The target is gas vesicle protein K from Halobacteria.

Target sequence: MELTVDDENDIQSGLTSLVVTVVELLVEALEREAVRRMESGDLSNEEIERLGQQLHRLELELERLKTEQQIEDDVDSFRGQLDDIIDDALRNIVDEEGVG

Starting nanobody, numbered sequentially along its chain: QVQLVESGGGLVQPGGSLRLSCAASGFTINKYSMSWVRQAPGEGFEWVSSILRSGGIIDGDSAKGRFTTSRDDAKNTLYLQMSNLQPEDTGVYYCATGFITTRPSEDDSWGQGTQVTVSS

Modelled complex:
Amino acid sequence: MELTVDDENDIQSGLTSLVVTVVELLVEALEREAVRRMESGDLSNEEIERLGQQLHRLELELERLKTEQQIEDDVDSFRGQLDDIIDDALRNIVDEEGVG
Amino acid sequence: QVQLVESGGGLVQPGGSLRLSCAASGFTINKYSMSWVRQAPGEGFEWVSSILRSGGIIDGDSAKGRFTTSRDDAKNTLYLQMSNLQPEDTGVYYCATGFITTRPSEDDSWGQGTQVTVSS
């Protein structure tokens, strides 16, 4: 097997970082949806507490994976870039609605 | 080593104010949803409020209109600003990892708590 050590590890680390970043964004979307459903009365207090426990467990597993793969900085960087893109897109949508 | 340390509790007269702090070490506080939970003498835990990892705040019935939760990411510290305190607010106040929790679990980190006593 003739591979440069840095090239193989960099590709795997980059792909893992992207997947973890997407999963983090999904966790945050689920948190916001849980809050929305709690406020509308669509979920009982028991359902909300169980959901909260599962979301916390997922938070723990994501942080453990980031530590084991040594990708914390890469994920933070990808997240910052994506947050900026999402903020720009939302700002454009709000500006168009405000024209009327 | 993960550790949460609450401070800022004390004795206060009814109607008074306190600011509780929860300093976190061994982890980054904004990577988890966090909660304030309290326990009155001889009673179970009561959820007070939560802050989501995204920064959204959820207040329990006891906190609405009187308590304000905030997070300082630079200091890695969670805060509970309490106002108009009443004797019913007496208890030990804990910070914990987790979204809307009233039961300690193996996955949670909890502090040792800070005592709040509201008495004339």

All structures and binding outcomes here are computed predictions, with no experimental measurements behind them.

## Step 1: Positions 54, 98, 102 and 103

We begin with S54E + G98R + T102E + R103N. The binder's Ser54 has no steady partner, Gly98 grazes the target's His56, Thr102 hydrogen-bonds to target Glu49, and Arg103 brushes that same glutamate.

The swaps make predicted binding far weaker, so the starting design stays. No reliable bound structure emerges. Crowding at 98 or repulsion between the new Glu102 and Glu49 could be responsible, but we cannot separate the causes.

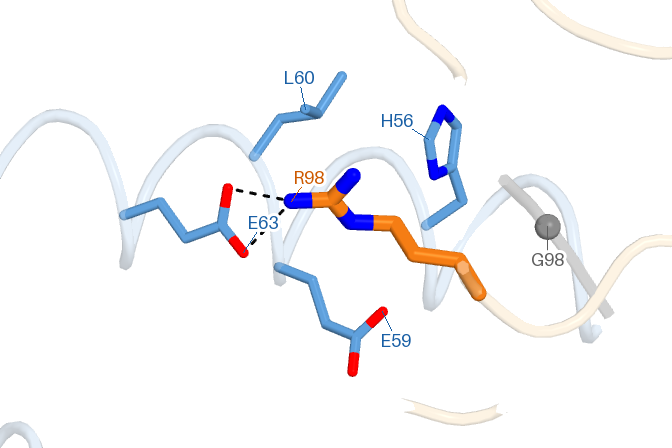
G98R near target His56, Glu59, Leu60 and Glu63, with the old side chain in gray, the new one in orange and the target in blue. In every panel, a dashed line is a polar contact in that particular model; a bond that most other predictions lack is treated as absent in the text.

## Step 2: Positions 33, 97, 99 and 108

Next comes S33D + T97P + F99L + D108E. The binder's Ser33 hydrogen-bonds to target Glu31 and Glu59, and Phe99 rests on target Ala34, Val35 and Gly52. Thr97 hydrogen-bonds to the target's His56, which Asp108 only skims.

The model reports severely impaired binding, and the swaps are dropped. Again there is no dependable pose. An aspartate beside glutamates is one suspect, and a proline constraining CDR3 is another.

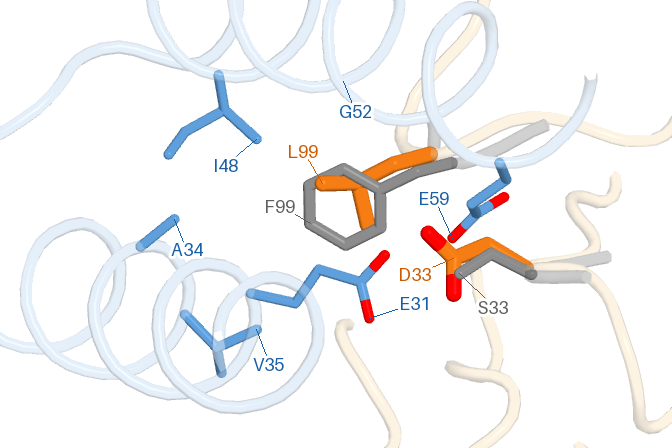
F99L and S33D beside target Glu31, Ala34, Val35, Ile48, Gly52 and Glu59.

## Step 3: Tyrosine 32

Y32F removes the hydroxyl from a CDR1 ring that lies against target His56, Glu59, Leu60 and Glu63.

With it in place, the target is predicted to be engaged about as well as by the starting design, which we keep. Phenylalanine touches the same residues, suggesting that the ring does the work and the hydroxyl is dispensable.

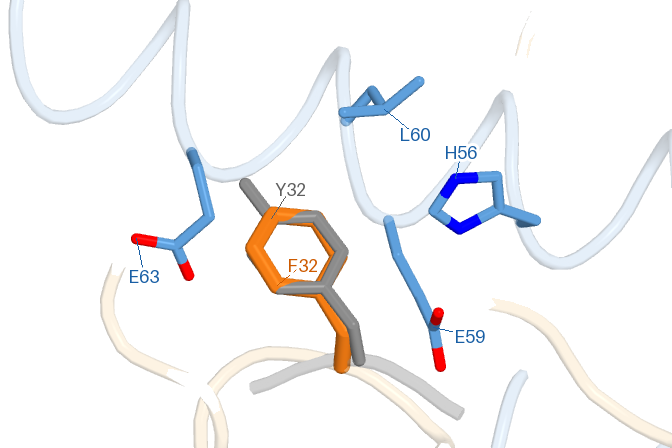
Y32F against target His56, Glu59, Leu60 and Glu63.

## Step 4: Serine 54 and isoleucine 100

The binder now receives S54D + I100F. Ser54 in CDR2 has no lasting contact, while Ile100 in CDR3 leans on target Met38 and Ile48.

Predicted binding improves, making this the best design so far. Asp54 forms a salt bridge with target Arg32, a positive charge on a largely acidic face. Phe100 keeps the old contacts and extends to target Asn45 and Glu49, and the binder's Arg103 gains a salt bridge to Glu49. Both charge pairing and broader packing plausibly help, though neither swap is tested alone.

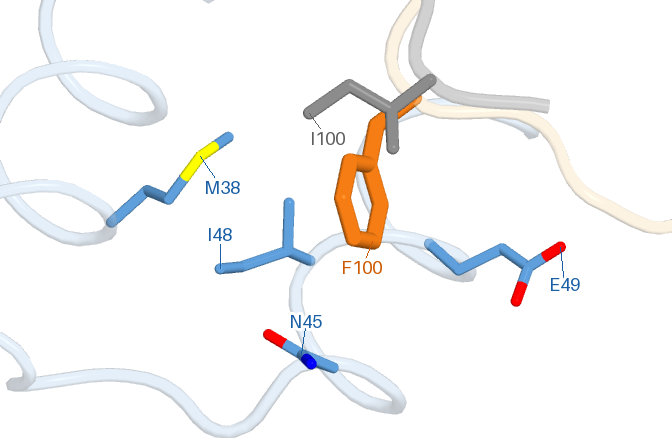
I100F among target Met38, Asn45, Ile48 and Glu49.

## Step 5: Aspartate 108

D108H replaces a CDR3 residue that only just reaches the target's His56.

The swap makes no real difference to predicted binding and is set aside. The new ring does settle against His56, but that extra contact apparently adds little.

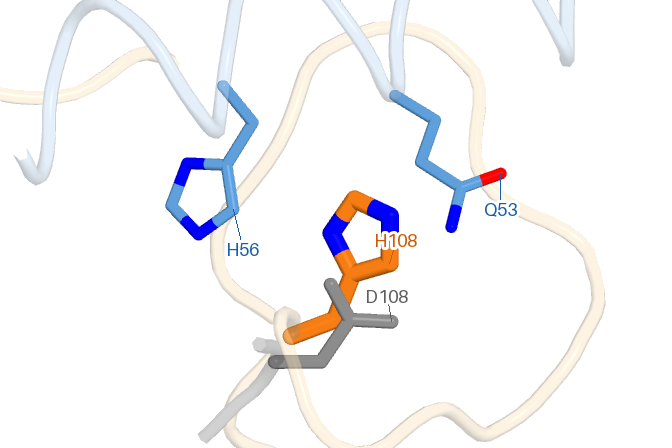
D108H near target Gln53 and His56.

## Step 6: Aspartate 54 and glycine 56

D54E + G56K alters CDR2, where Asp54 pairs with target Arg32 and Gly56 has no steady partner.

The model indicates impaired binding, so neither swap is kept. Glu54 still pairs with Arg32, but the longer side chain brings its charge close to target Glu28 and Glu31. Lys56 merely brushes target Val35 and Glu39. The pair may therefore add repulsion with little in return.

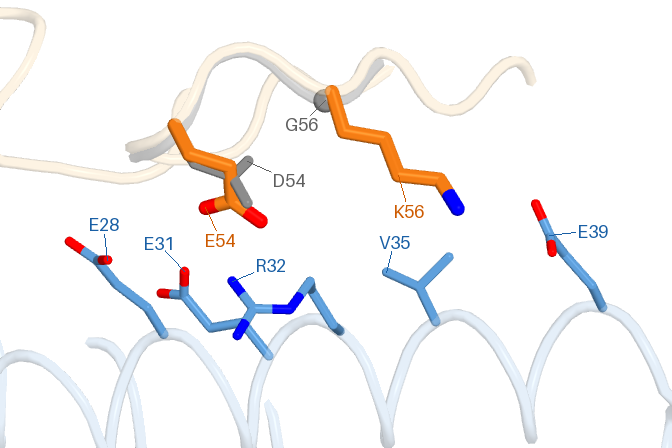
D54E and G56K near target Glu28, Glu31, Arg32, Val35 and Glu39.

## Step 7: Leucine 52

L52I moves the branch point of a CDR2 side chain that currently sits on target Glu31 and Val35.

With isoleucine in place, the target is predicted to be engaged better than by the best design so far, and the swap is carried forward. Ile52 keeps those contacts and adds target Arg32, against which the binder's Asp54 now also packs. A snugger fit seems to outweigh the loss of binder Arg103's salt bridge and backbone hydrogen bond to Glu49.

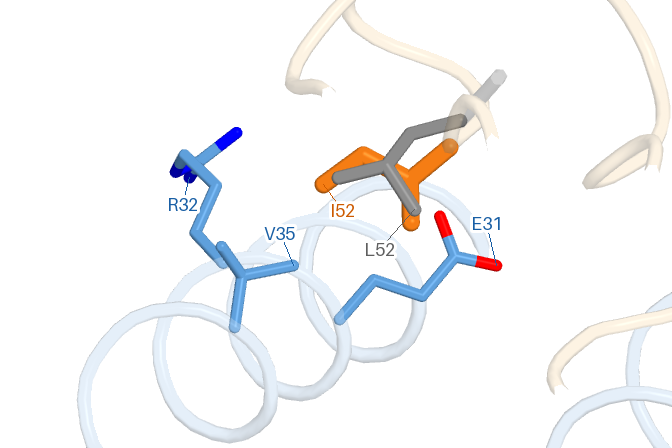
L52I against target Glu31, Arg32 and Val35.

## Step 8: Glycine 98

G98D adds a side chain to a CDR3 position that makes only glancing contact with target His56.

Predicted binding declines sharply, and glycine stays. No credible pose is found, just as in step 1, where arginine here was one of several swaps. With both charges faring badly, the position may lack room or need glycine's backbone flexibility.

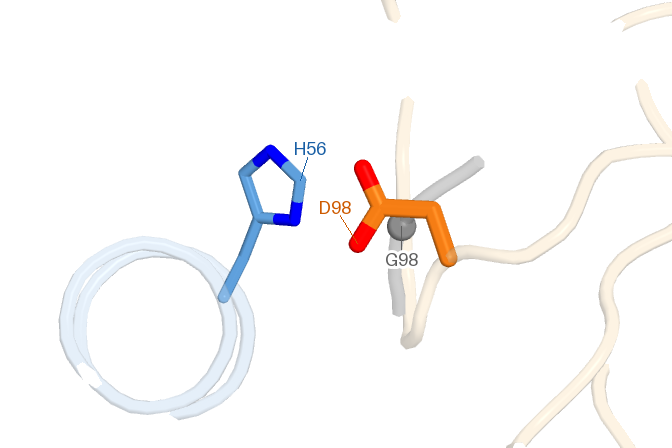
G98D beside target His56.

## Step 9: Positions 32, 33, 58 and 108

This step combines Y32F + S33A + I58V + D108H. The binder's Tyr32 covers target His56, Glu59, Leu60 and Glu63, and Ser33 hydrogen-bonds to Glu31 and Glu59. Its Ile58 touches target Val35, Met38 and Glu39, and Asp108 skims His56.

Together the swaps make predicted binding stronger, and all join the best design so far. Phe32 keeps the ring contacts, Ala33 retains only a backbone hydrogen bond to Glu59, Val58 lets go of Glu39, and His108 rests on His56. Elsewhere, the binder's Arg53 loses a salt bridge to target Glu63 but also escapes the like charge of Lys66, and binder Asp107 leaves Leu60.

Y32F and D108H were each neutral earlier, which points toward the other swaps or the combination. The contacts do not clearly explain the gain.

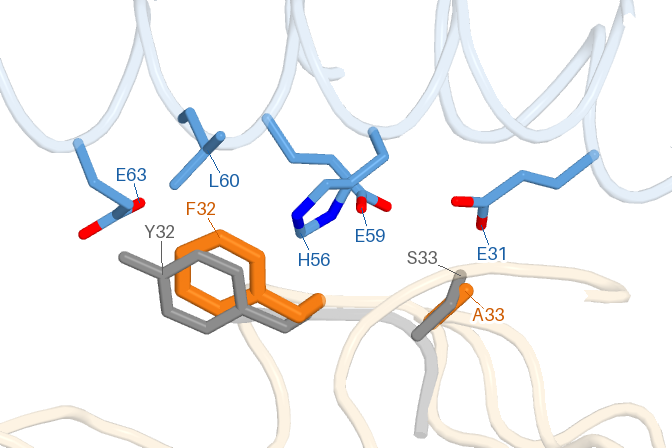
Y32F and S33A beside target Glu31, His56, Glu59, Leu60 and Glu63.

## Step 10: Alanine 33

A33I enlarges a CDR1 residue whose backbone hydrogen-bonds to target Glu59.

The model returns weaker binding, so alanine remains. Ile33 keeps the bond and presses on target Glu31, Leu55 and Glu59. However, the binder's Phe100 loses Met38 and Glu49, and its Arg53 approaches target Lys66. Extra bulk here probably nudges the nanobody out of position.

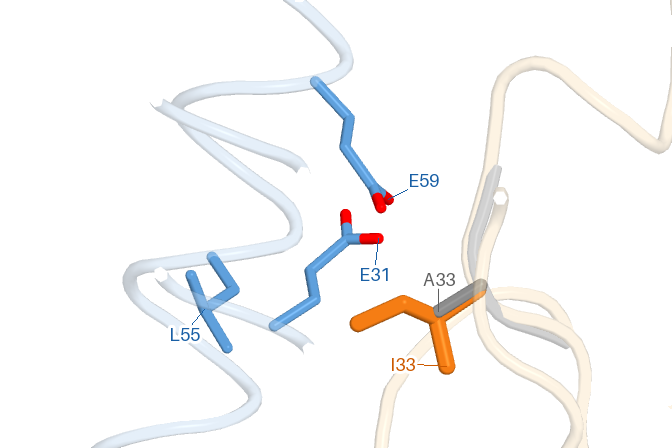
A33I among target Glu31, Leu55 and Glu59.

## Step 11: Lysine 31 and alanine 33

K31T + A33P changes CDR1. Lys31 touches target Glu63 and forms a salt bridge with Asp76, though it lies near the target's Lys66. Ala33 supplies the backbone bond to Glu59.

With these in place, predicted engagement is far worse than for the best design so far, and both are discarded. Thr31 keeps only Glu63. Pro33 touches target Glu31 and Glu59 but has no backbone NH to donate. The binder's Arg53 also loses its hold on Glu24 and Glu31. These lost polar links probably add up.

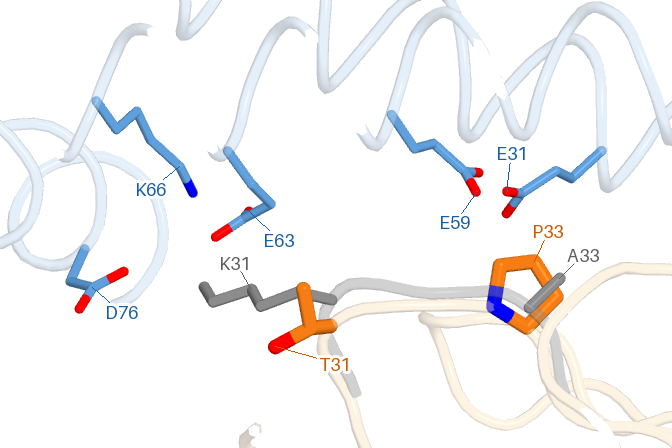
K31T and A33P near target Glu31, Glu59, Glu63, Lys66 and Asp76.

## Step 12: Positions 32, 97, 99 and 100

Here the swaps are F32M + T97R + F99P + F100M. The binder's Phe32 covers target His56, Glu59, Leu60 and Glu63, and Thr97 hydrogen-bonds to His56. Phe99 lies on target Ala34, Val35, Met38 and Gly52, and Phe100 on Met38, Asn45, Ile48 and Glu49.

The predicted outcome is a steep decline, and nothing is kept. Met32 loses His56, and Arg97 only grazes His56 and Leu60. Pro99 sits on Gly52, Leu55 and His56, while Met100 holds just Met38 and Ile48. Stripping out the aromatic rings likely costs much of the packing, though no single swap can be blamed.

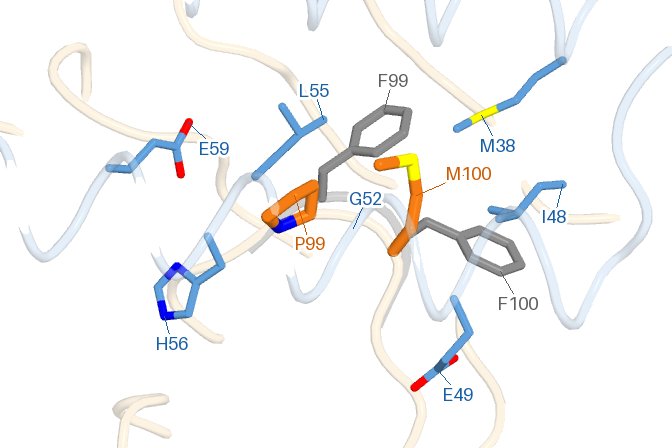
F99P and F100M near target Met38, Ile48, Glu49, Gly52, Leu55, His56 and Glu59.

## Step 13: Threonine 97 and aspartate 107

T97I + D107G replaces CDR3 residues that both hydrogen-bond to target His56. Asp107 also forms a salt bridge with target Arg57.

The swaps weaken predicted binding and are left behind. Ile97 still touches His56 but has no hydroxyl to bond with, and Gly107 makes no lasting contact. Packing alone seems a poor substitute for these polar links.

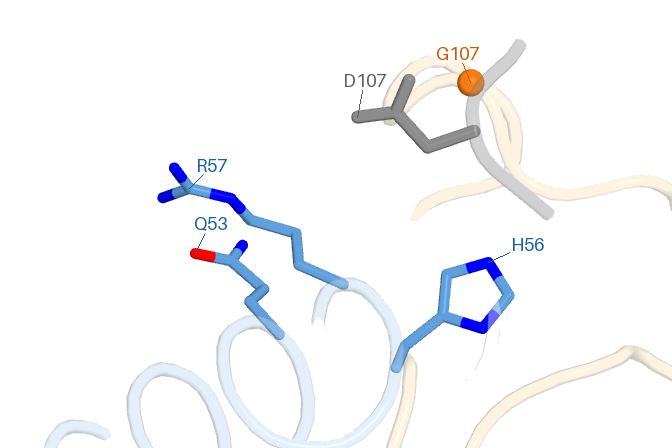
D107G near target Gln53, His56 and Arg57.

## Step 14: Isoleucine 52

I52H puts a polar ring where the binder's isoleucine nestles against target Glu31, Arg32 and Val35.

The model shows greatly impaired binding, so isoleucine stays. His52 gains a hydrogen bond to Glu31 but loses Arg32 and Val35. Next door, the binder's Arg53 slips off Glu31 and Glu59, and its Asp54 nears the like-charged target Glu28. The site appears to value a well-fitted aliphatic shape above an extra hydrogen bond.

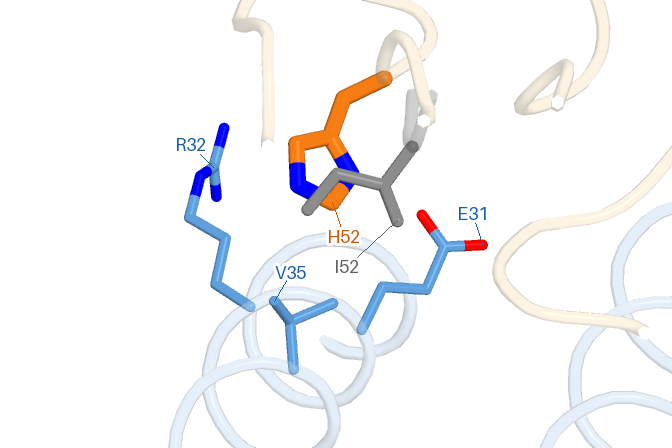
I52H beside target Glu31, Arg32 and Val35.

## Step 15: Arginine 53

R53N shortens a CDR2 residue that forms salt bridges with target Glu24 and Glu28. The arginine also lies along Glu28, Glu31 and Glu59, makes a backbone hydrogen bond with Glu31, and sits near the target's like-charged Arg79.

With asparagine in place, the target is predicted to be engaged less well than by the best design so far, and the swap is dropped. Asn53 keeps only the Glu28 packing and the backbone bond. Either lost charge or lost reach could explain this.

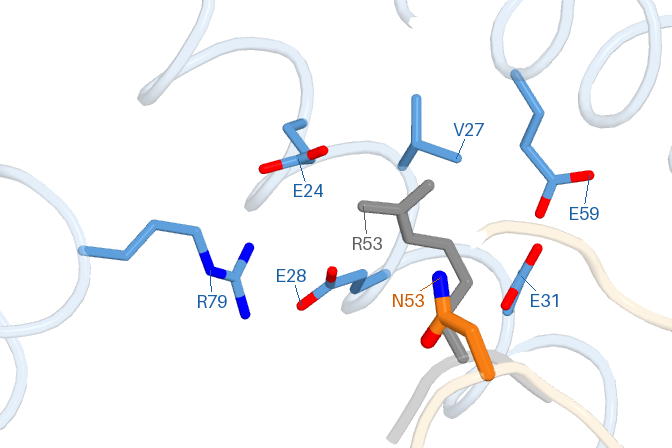
R53N near target Glu24, Val27, Glu28, Glu31, Glu59 and Arg79.

## Step 16: Positions 32, 33, 58 and 102

The binder takes F32I + A33Q + V58A + T102L. Phe32 spans target His56, Glu59, Leu60 and Glu63, and Ala33 bonds to Glu59 through its backbone. Val58 touches target Val35 and Met38, and Thr102 hydrogen-bonds to target Glu49.

Predicted binding falls a long way, and the set is rejected. Ile32 reaches only Glu59. Gln33 adds a hydrogen bond to Glu59 and packs there and on Glu31. Ala58 keeps its partners, and Leu102 touches Glu49 without bonding. The missing ring and added bulk at 33 are plausible causes, consistent with earlier steps.

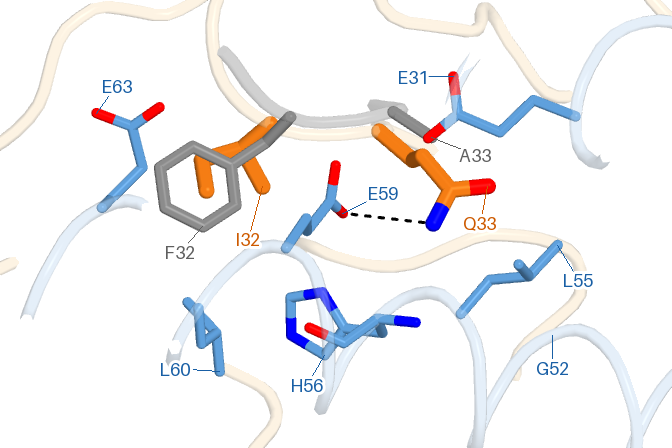
F32I and A33Q near target Glu31, Gly52, Leu55, His56, Glu59, Leu60 and Glu63.

## Step 17: Arginine 53 again

R53M offers a long, uncharged side chain in place of the binder arginine that pairs with target Glu24 and Glu28 and lies along Glu31 and Glu59.

The swap leaves predicted binding about the same, so arginine is retained. Met53 forms no salt bridges, yet it packs on all these glutamates, keeps the backbone bond to Glu31 and avoids repulsion from target Arg79. Compared with asparagine, this suggests that reach matters more than charge.

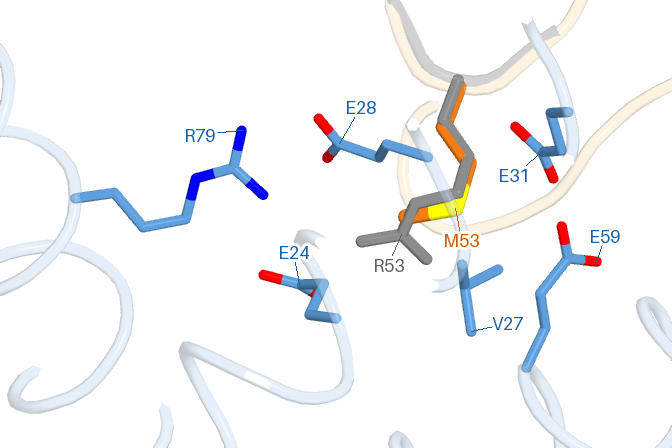
R53M near target Glu24, Val27, Glu28, Glu31, Glu59 and Arg79.

## Step 18: Arginine 53 and phenylalanine 100

R53W + F100V replaces the binder arginine stretched across target Glu24, Glu28, Glu31 and Glu59, along with the ring covering target Met38, Asn45, Ile48 and Glu49.

The model reports much poorer binding, and neither swap is kept. Trp53 hydrogen-bonds to the backbone of Glu28 and packs on Glu28 and Arg32, abandoning the other glutamates. Val100 loses Met38 and Asn45. A rigid ring may be unable to follow arginine's path, and valine may be too small, but their shares are unknown.

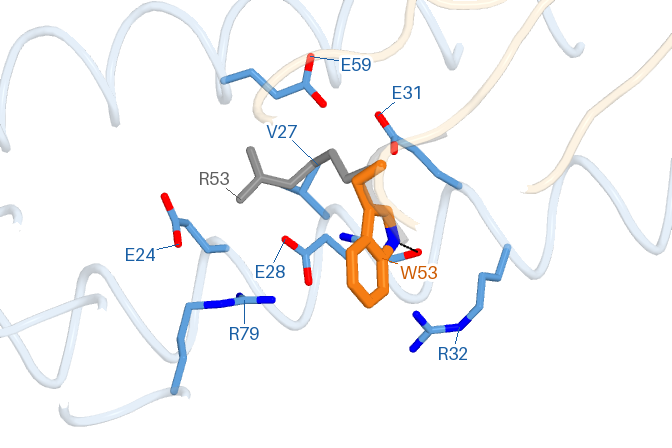
R53W near target Glu24, Val27, Glu28, Glu31, Arg32, Glu59 and Arg79.

## What this target wants

The best design overall comes from step 9 and carries Y32F + S33A + L52I + S54D + I58V + I100F + D108H. It is predicted to bind far better than the starting nanobody, with moderate confidence in the modelled interface.

Its sequence: QVQLVESGGGLVQPGGSLRLSCAASGFTINKFAMSWVRQAPGEGFEWVSSIIRDGGIVDGDSAKGRFTTSRDDAKNTLYLQMSNLQPEDTGVYYCATGFFTTRPSEDHSWGQGTQVTVSS

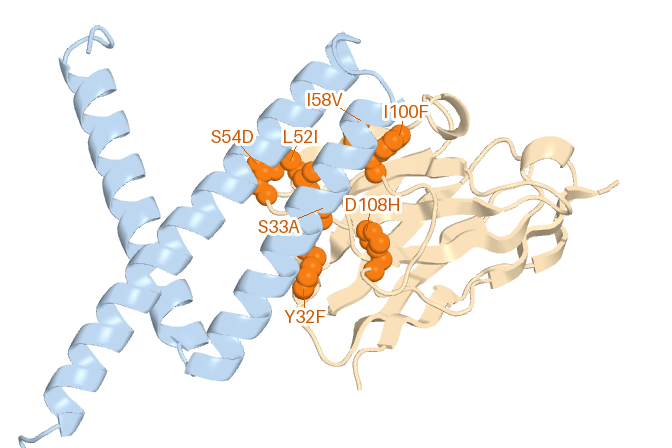
The final complex, with the target in pale blue, the binder in pale orange and side chains that differ from the start as orange spheres.

Although the target's helical face is acidic, the predictions largely favor shape and packing. They favor an aromatic ring at binder position 32, over target His56 and Leu60, and phenylalanines at 99 and 100, over the patch around Val35, Met38 and Ile48. Position 52 does best with isoleucine, and 53 with a long, flexible side chain such as arginine or methionine.

The favored designs also keep binder Asp54 paired with target Arg32, Asp107 with Arg57 and Lys31 with Asp76, while Thr97 and Thr102 hydrogen-bond to His56 and Glu49. Evidence for these links comes only from combined swaps, as it does for the rings.

The predictions argue against bulk or proline at binder position 33, replacing Gly98 with a charged residue, histidine at 52, a short side chain at 53, and acidic side chains that reach toward the target's glutamates.